# Fitting a helical minibinder to a carrier domain

The surface the binder covers is a hydrophobic patch bordered by acidic side chains, with a serine and a threonine at the start of one helix offering hydrogen bonds. It belongs to the target, a carrier domain-containing protein from Bacillales. The 84-residue minibinder lays two helices across it.

Target sequence: MNKEKMIELVKVAINDVLNDEDKTITDSTKLFEDLDLDSTSIIELLMALEDNIPELSIDPEDLRAEHFESVNTLADYALNHMGEKVY

Starting binder: QLEKAIRRIYRYYLLFISLLSLEIKKIIKAAKYLKNNPGEPPTKKKKKKLIKKIKRLAKQFDRFFKILKRLLKKALAKEKKKKQ

Here is the predicted structure of the unmutated complex.
Amino acid sequence: MNKEKMIELVKVAINDVLNDEDKTITDSTKLFEDLDLDSTSIIELLMALEDNIPELSIDPEDLRAEHFESVNTLADYALNHMGEKVY
Amino acid sequence: QLEKAIRRIYRYYLLFISLLSLEIKKIIKAAKYLKNNPGEPPTKKKKKKLIKKIKRLAKQFDRFFKILKRLLKKALAKEKKKKQ
Repeated sequence: MNKEKMIELVKVAINDVLNDEDKTITDSTKLFEDLDLDSTSIIELLMALEDNIPELSIDPEDLRAEHFESVNTLADYALNHMGEKVY
Repeated sequence: QLEKAIRRIYRYYLLFISLLSLEIKKIIKAAKYLKNNPGEPPTKKKKKKLIKKIKRLAKQFDRFFKILKRLLKKALAKEKKKKQ
């Protein structure tokens, strides 16, 4: 799994949550500010990522606001949690 | 398999609380800006956006509990099939 492929998976997950055909999503797109996502929509996004990427395990203890600033930062977070398991 | 599902529910509960705290902090910051800068353009657009976010807060708990119920329902269905 590389950064480019992870970014594509994040974009797919975002489209699934938004069900919006016309939004342009780039690696610099901001999740809260540009997409107007709320906390529940972010949870749905993370669930979609975990469902599509079996090796991904999101860790609530190291989750920070900066991880949800953009598509790029979320992709970086996900890459850093490949193969790690939460209890 | 039920233990894994309960742990997943717990992880998502913790994530939701963290994300909601972040969202609330942004709402508070936006509200303080509007209080301190009345009449500045584009205040009307920012106020409308803030009201929309506040209305969404009320609905988020209901949506989140539906997500948790769905996860639990799936786990119970899987456990029942495994026992058969």

All structures and outcomes here come from computational prediction, and none was measured in a laboratory. Each mutant is built from the best design so far, the incumbent, and compared with it. Every swap is in the binder.

## Tyrosine in place of Phe16, arginine in place of Lys53

Phe16, on the first helix, rests against target Ser39 and Ile43, while Lys53, on the second, has no steady partner. Predicted affinity increases, and this mutant becomes the incumbent.

Tyr16 keeps the packing and adds a hydrogen bond to target Thr40. Arg53 reaches the backbone of target Phe32 and forms a salt bridge with target Asp36. Either swap could account for the gain.

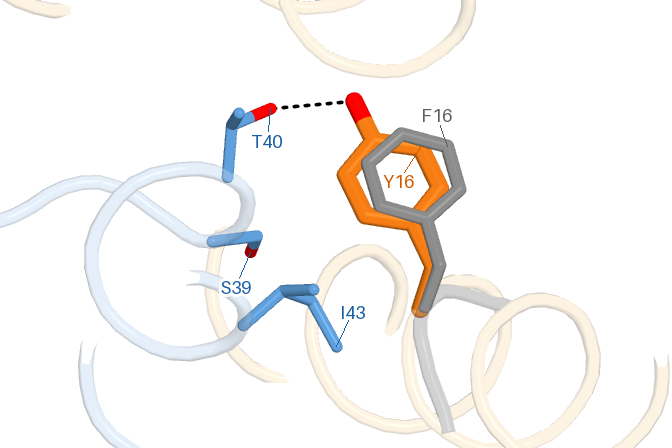
Tyrosine (orange) in place of Phe16 (gray), with target Ser39, Thr40 and Ile43 (blue). The close-ups each come from a single predicted structure, whose polar contacts are dashed; a bond that most other predictions lack is treated as absent in the text.

## Methionine in place of Leu19, proline in place of Glu23, methionine in place of Leu71

Leu19 nestles among target Ser39, Ile42, Ile43 and Phe68. Glu23 hydrogen-bonds to target Ser39, and Leu71 touches target Met47. The calculation strongly disfavors the mutant.

No reliable complex emerges. Proline is a likely culprit, since it disrupts helices and cannot make glutamate's hydrogen bonds, but the methionines may contribute.

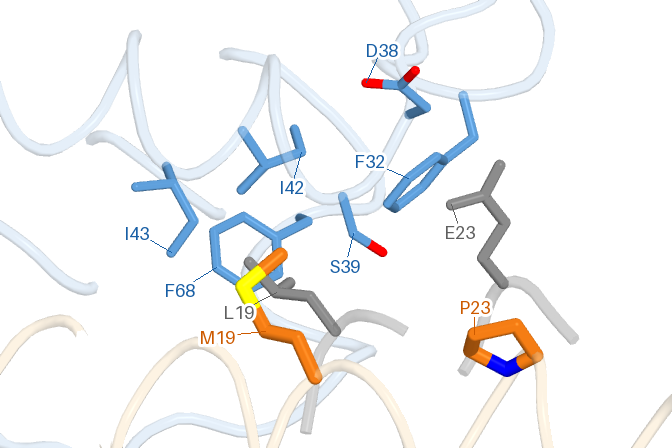
Methionine in place of Leu19 and proline in place of Glu23, near target Phe32, Ser39, Ile42 and Phe68.

## Lysine in place of Leu15, arginine in place of Glu23, asparagine in place of Gln60

Leu15 lies against target Ile58 and Leu63. Glu23 and Gln60 both hydrogen-bond to target Ser39, and Gln60 also to Thr40. Predicted affinity is far lower.

The binder cannot be placed with confidence. Lysine probably brings charge into a hydrophobic site, while the other swaps may undo the hydrogen bonding.

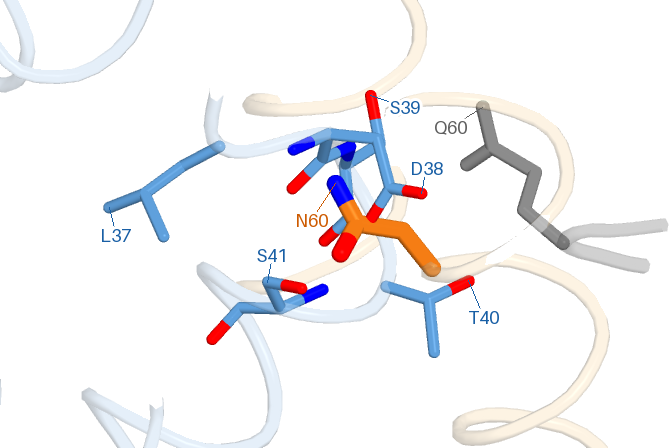
Asparagine in place of Gln60, laid onto the incumbent's pose beside target Asp38, Ser39 and Thr40.

## Histidine in place of Leu14, valine in place of Arg63 and Ile67

Leu14 touches target Pro60. On the second helix, Arg63 pairs with target Asp38, and Ile67 meets target Glu44 and Met47. The modelled interaction gets much weaker.

There is no trustworthy structure to inspect. A lost salt bridge, reduced packing and valine's modest tendency to form helices could all matter.

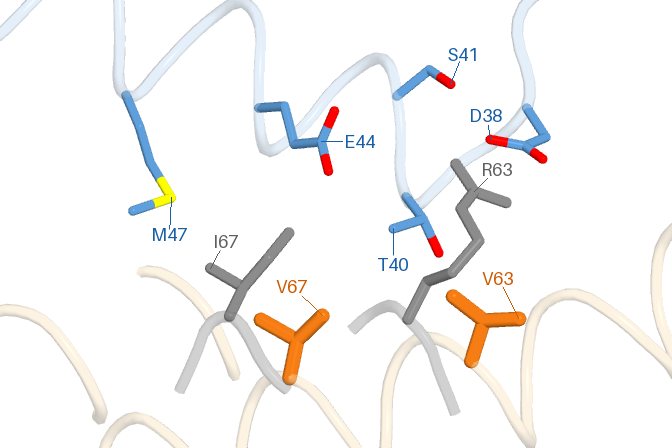
Valine in place of Arg63 and Ile67, with target Asp38, Thr40, Glu44 and Met47.

## Aspartate in place of Glu23, glutamine in place of Arg56

Glu23 touches target Phe32 and Asp38 and bonds to both the backbone and side chain of Ser39. Arg56 bonds to the backbone of target Asp36. Predicted affinity decreases.

The shorter Asp23 keeps only the bond to the serine side chain, Gln56 has no steady contact, and binder Tyr16 loses its bond to target Thr40. Both swapped positions may need a longer reach.

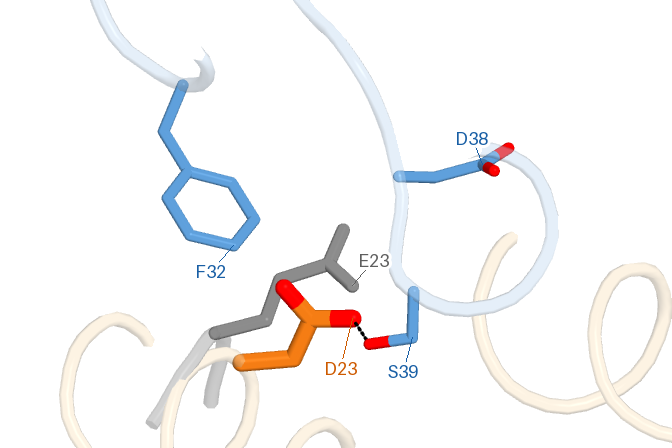
Aspartate in place of Glu23, with target Phe32, Asp38 and Ser39.

## Isoleucine in place of Leu22, tyrosine in place of Lys26

Leu22 contacts target Phe32 and Ala65, and Lys26 forms salt bridges with target Glu33 and Glu69. Predicted affinity is about the same, so the incumbent stays.

Ile22 meets target Arg64, Ala65 and Phe68, while Tyr26 lies against target Phe32 and Glu33. The new packing may offset the lost salt bridges.

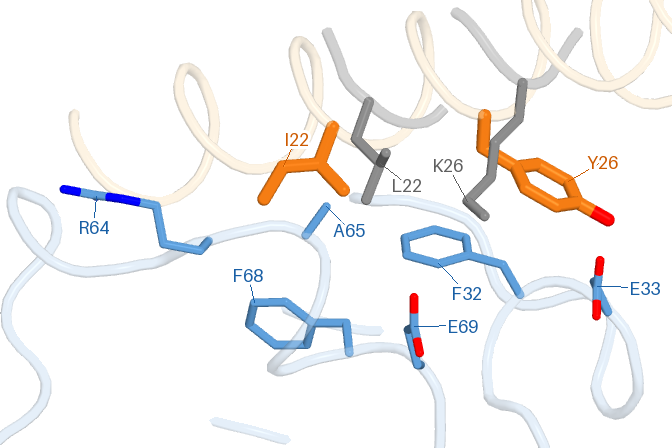
Isoleucine in place of Leu22 and tyrosine in place of Lys26, with target Phe32, Glu33, Ala65 and Phe68.

## Arginine in place of Tyr12 and Lys49

Tyr12 covers target Ile43 and Met47 and hydrogen-bonds to Glu50, whereas Lys49 makes no lasting contact. The pair of swaps is computed to be highly unfavorable.

The prediction settles on no clear binding mode. Losing Tyr12 is the likelier cause, because arginine could pair with the glutamate but would replace the ring poorly on hydrophobic surface.

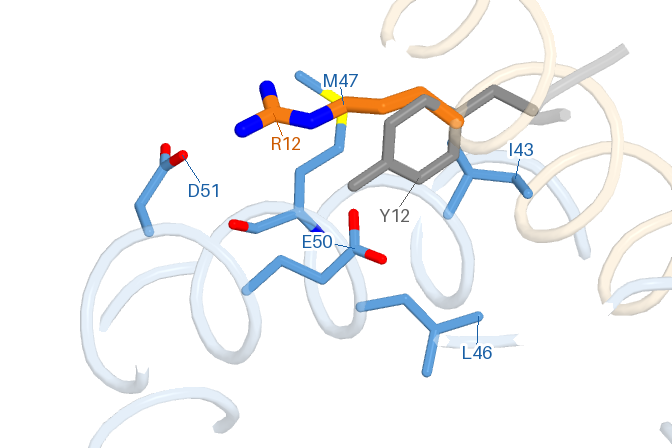
Arginine in place of Tyr12, laid onto the incumbent's pose near target Ile43, Met47 and Glu50.

## Isoleucine in place of Leu15, phenylalanine in place of Tyr16

Leu15 touches target Ile58 and Leu63, and Tyr16 sits on target Ser39, Thr40 and Ile43, hydrogen-bonding to the threonine. The mutant is favored by the calculation, and both swaps carry forward.

Ile15 contacts target Ile43, Leu46, Pro60 and Leu63, suggesting that its branching fits the patch better. Phe16 keeps the ring's packing without the hydrogen bond, so the hydroxyl introduced earlier appears dispensable.

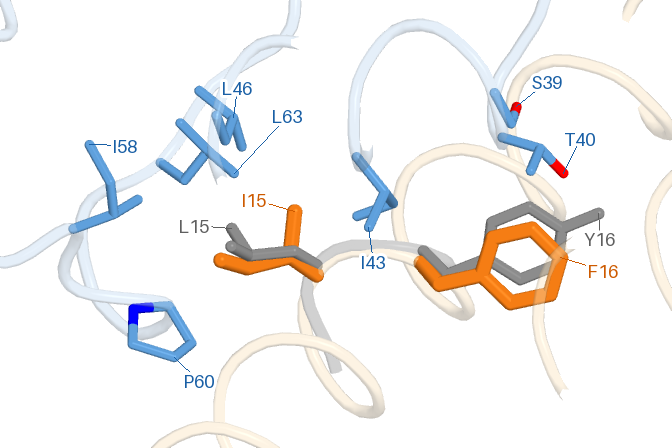
Isoleucine in place of Leu15 and phenylalanine in place of Tyr16, with target Thr40, Ile43, Leu46, Pro60 and Leu63.

## Tyrosine in place of Lys46, glutamate in place of Gln60, glycine in place of Ala75

Of these second-helix residues, only Gln60 steadily engages the target, at Asp38, Ser39 and Thr40. The modelled interaction gets weaker.

Glu60 keeps the backbone hydrogen bonds but loses the one to the side chain of target Thr40. Its negative charge also sits close to target Asp38. Repulsion is a plausible cause, though glycine may loosen the helix too.

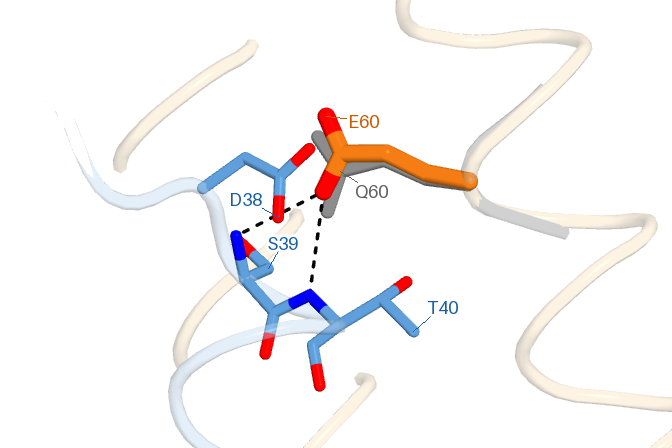
Glutamate in place of Gln60, with target Asp38, Ser39 and Thr40.

## Valine in place of Arg7, glycine in place of Arg63

Arg7 has no steady partner in the incumbent. Arg63 forms salt bridges with target Asp38 and Glu44 and a hydrogen bond with Ser41. The calculation disfavors this mutant.

Gly63 only grazes target Thr40. Binder Arg70 picks up target Glu44, but apparently cannot make up for the lost contacts or for glycine's flexibility.

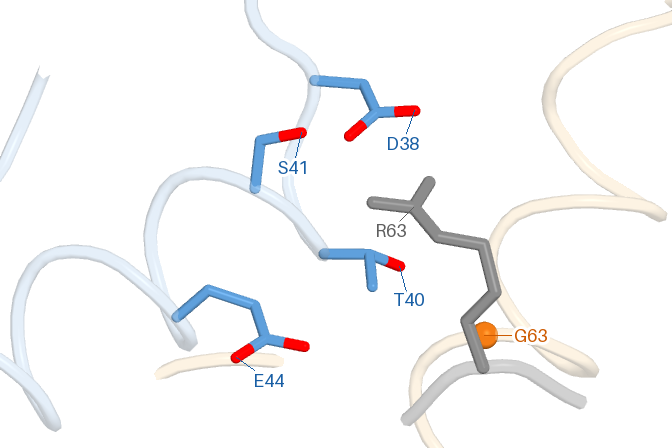
Glycine in place of Arg63, with target Asp38, Thr40, Ser41 and Glu44.

## Lysine in place of Arg11, leucine in place of Ser18, isoleucine in place of Leu22

Arg11 pairs with target Glu50, touches Pro60 and bonds to the backbone of Ile58. Ser18 has no regular contact, and Leu22 touches target Ala65. Predicted affinity is higher, making this the new incumbent.

Lys11 keeps the salt bridge and packing but loses the backbone bond. Leu18 reaches target Leu63 and Arg64, and Ile22 contacts target Phe32, Ala65 and Phe68. Broader hydrophobic coverage probably helps, although no swap is isolated.

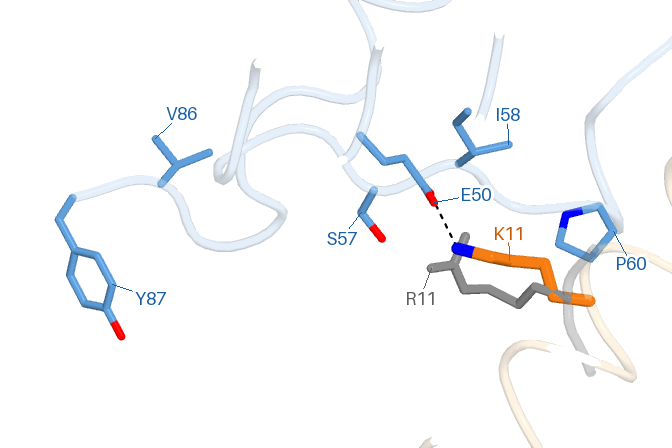
Lysine in place of Arg11, with target Glu50, Ile58 and Pro60.

## Aspartate in place of Lys11, serine in place of Leu19

Lys11 pairs with target Glu50, while Leu19 fills the space among target Phe32, Ser39, Ile42, Ile43 and Phe68. Together the swaps lower predicted affinity.

Asp11 still touches target Pro60 but forms no salt bridge. Ser19 gains a hydrogen bond to target Ser39 and keeps its packing only with Phe68. That bond seems a poor trade for a buried leucine and a charge pair.

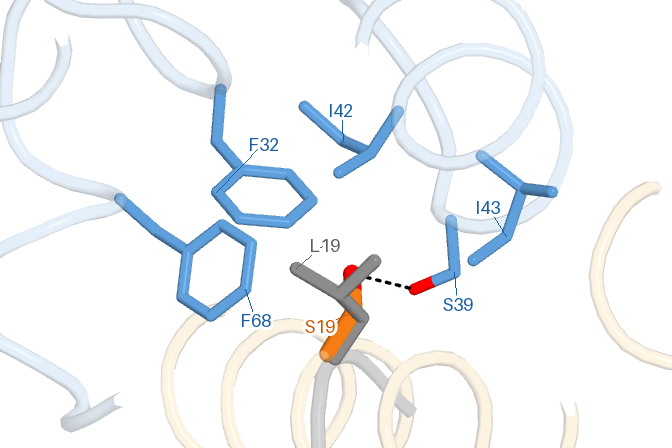
Serine in place of Leu19, with target Phe32, Ser39, Ile42, Ile43 and Phe68.

## Arginine in place of Lys11, phenylalanine in place of Arg53, tyrosine in place of Gln60

Lys11 and Arg53 form salt bridges with target Glu50 and Asp36, respectively, and Gln60 hydrogen-bonds to target Ser39 and Thr40. Predicted affinity decreases sharply.

Phe53 makes no steady contact, and Tyr60 leans on target Asp38 and Thr40 without hydrogen bonds. Arg11 recovers the contacts it had in earlier incumbents, so the aromatic swaps are the likelier cause.

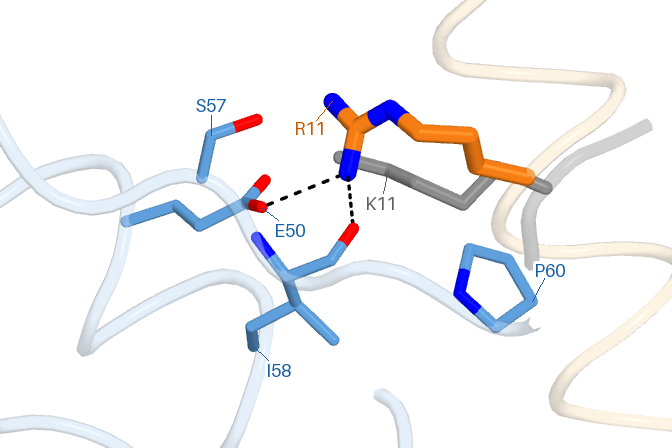
Arginine in place of Lys11, with target Glu50, Ile58 and Pro60.

## Glutamate in place of Asn36, arginine in place of Lys52, isoleucine in place of Leu71

Asn36 has no steady partner, Lys52 pairs with target Asp36, and Leu71 touches target Met47. The modelled interaction is essentially unchanged, and the swaps are not kept.

Arg52 and Ile71 reproduce the old contacts, and Glu36 adds none. Preserving the chemistry at the interface probably explains the tie.

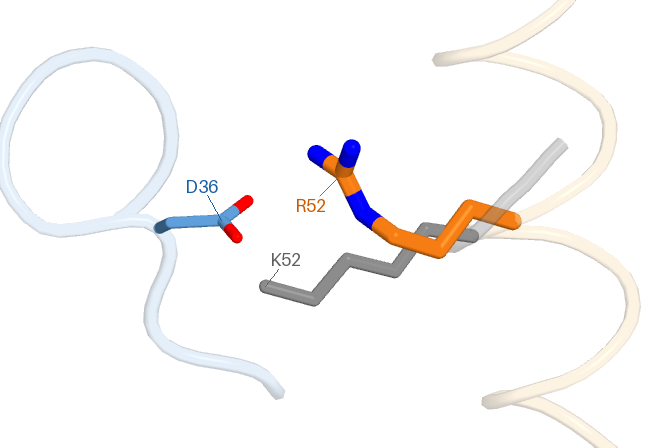
Arginine in place of Lys52, with target Asp36.

## Tyrosine in place of Lys11, arginine in place of Leu20, asparagine in place of Glu23

Lys11 contacts target Glu50 and Pro60. Both Glu23 and the backbone of Leu20 hydrogen-bond to target Ser39. This combination is heavily disfavored by the calculation.

The binder's placement becomes uncertain. Removing a salt bridge while disturbing two neighbors of the serine may be responsible, but the effects cannot be separated.

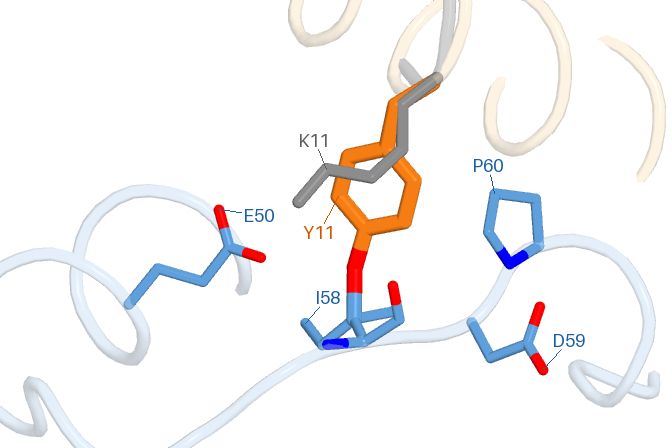
Tyrosine in place of Lys11, with target Glu50, Ile58, Asp59 and Pro60.

## Lysine in place of Leu14, arginine in place of Lys52, isoleucine in place of Leu71

The old residues contact target Pro60, Asp36 and Met47, respectively. Predicted affinity holds about level, and the incumbent remains.

All three contacts survive, and Lys14 adds a salt bridge to target Glu61. Lysine's hydrocarbon stem seems able to stand in for leucine, while the new charge pair brings no evident gain.

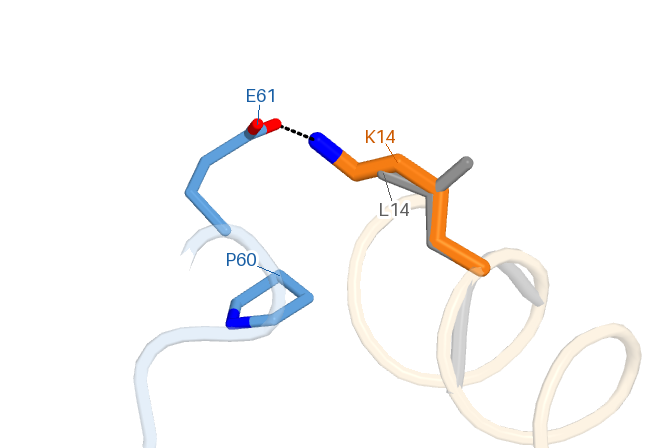
Lysine in place of Leu14, with target Pro60 and Glu61.

## Glycine in place of Leu19, methionine in place of Lys52

Leu19 occupies the site lined by target Phe32, Ile42, Ile43 and Phe68, and Lys52 pairs with target Asp36. The modelled interaction gets far weaker.

Gly19 merely brushes target Ser39, Met52 has no stable contact, and binder Ile15 loses its hold on target Ile43 and Pro60. Emptying the hydrophobic site probably matters, compounded by the missing salt bridge.

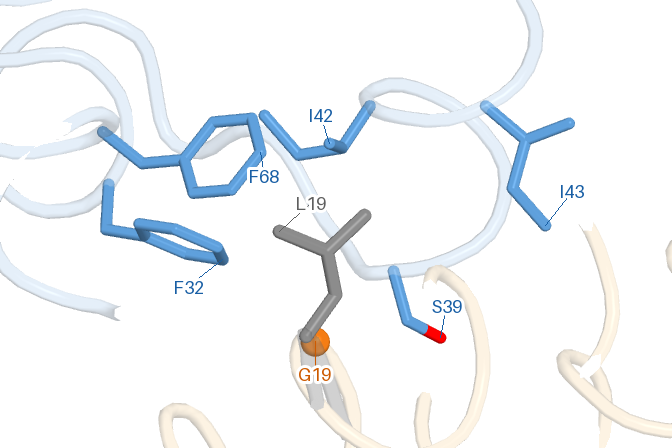
Glycine in place of Leu19, with target Phe32, Ser39, Ile42, Ile43 and Phe68.

## The final design

The best design is the mutant that introduces Lys11, Leu18 and Ile22. It inherits Ile15 and Arg53, with position 16 back to phenylalanine, and its predicted affinity is far higher than that of the starting binder.

Final binder: QLEKAIRRIYKYYLIFILLLSIEIKKIIKAAKYLKNNPGEPPTKKKKKKLIKRIKRLAKQFDRFFKILKRLLKKALAKEKKKKQ

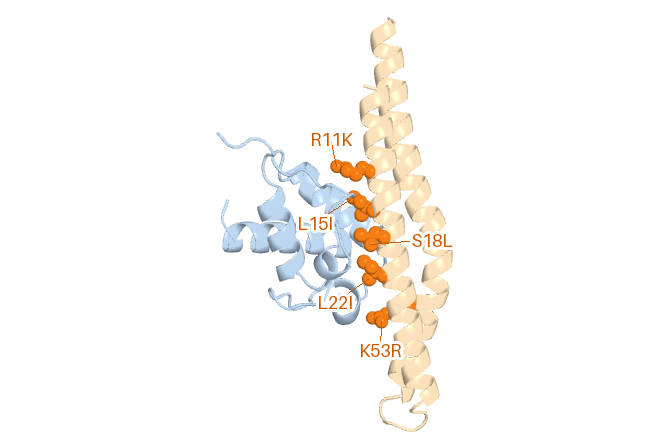
The final complex, with the target pale blue, the binder pale orange and side chains that differ from the start as orange spheres.

## What this target wants from a binder

The predictions favor a continuous hydrophobic face on the binder's first helix: aromatic rings at 12 and 16 over target Ile43, and branched aliphatic side chains at 15, 18, 19 and 22. Because swaps always come in groups, each position's preference is an inference.

Around target Ser39 and Thr40, they favor the hydrogen bonds of binder Glu23 and Gln60. The acidic border suits positive charge, with lysine or arginine at 11 for target Glu50 and at 52 for target Asp36, and arginines at 53, 56 and 63 around target Asp36 and Asp38. Binder positions 14, 26 and 71 appear more tolerant.

The predictions argue against a small residue at 19, charge at 12 or 15, an acid or aromatic ring at 60, replacing Glu23 or Arg63, and putting proline or glycine into the contacting helices.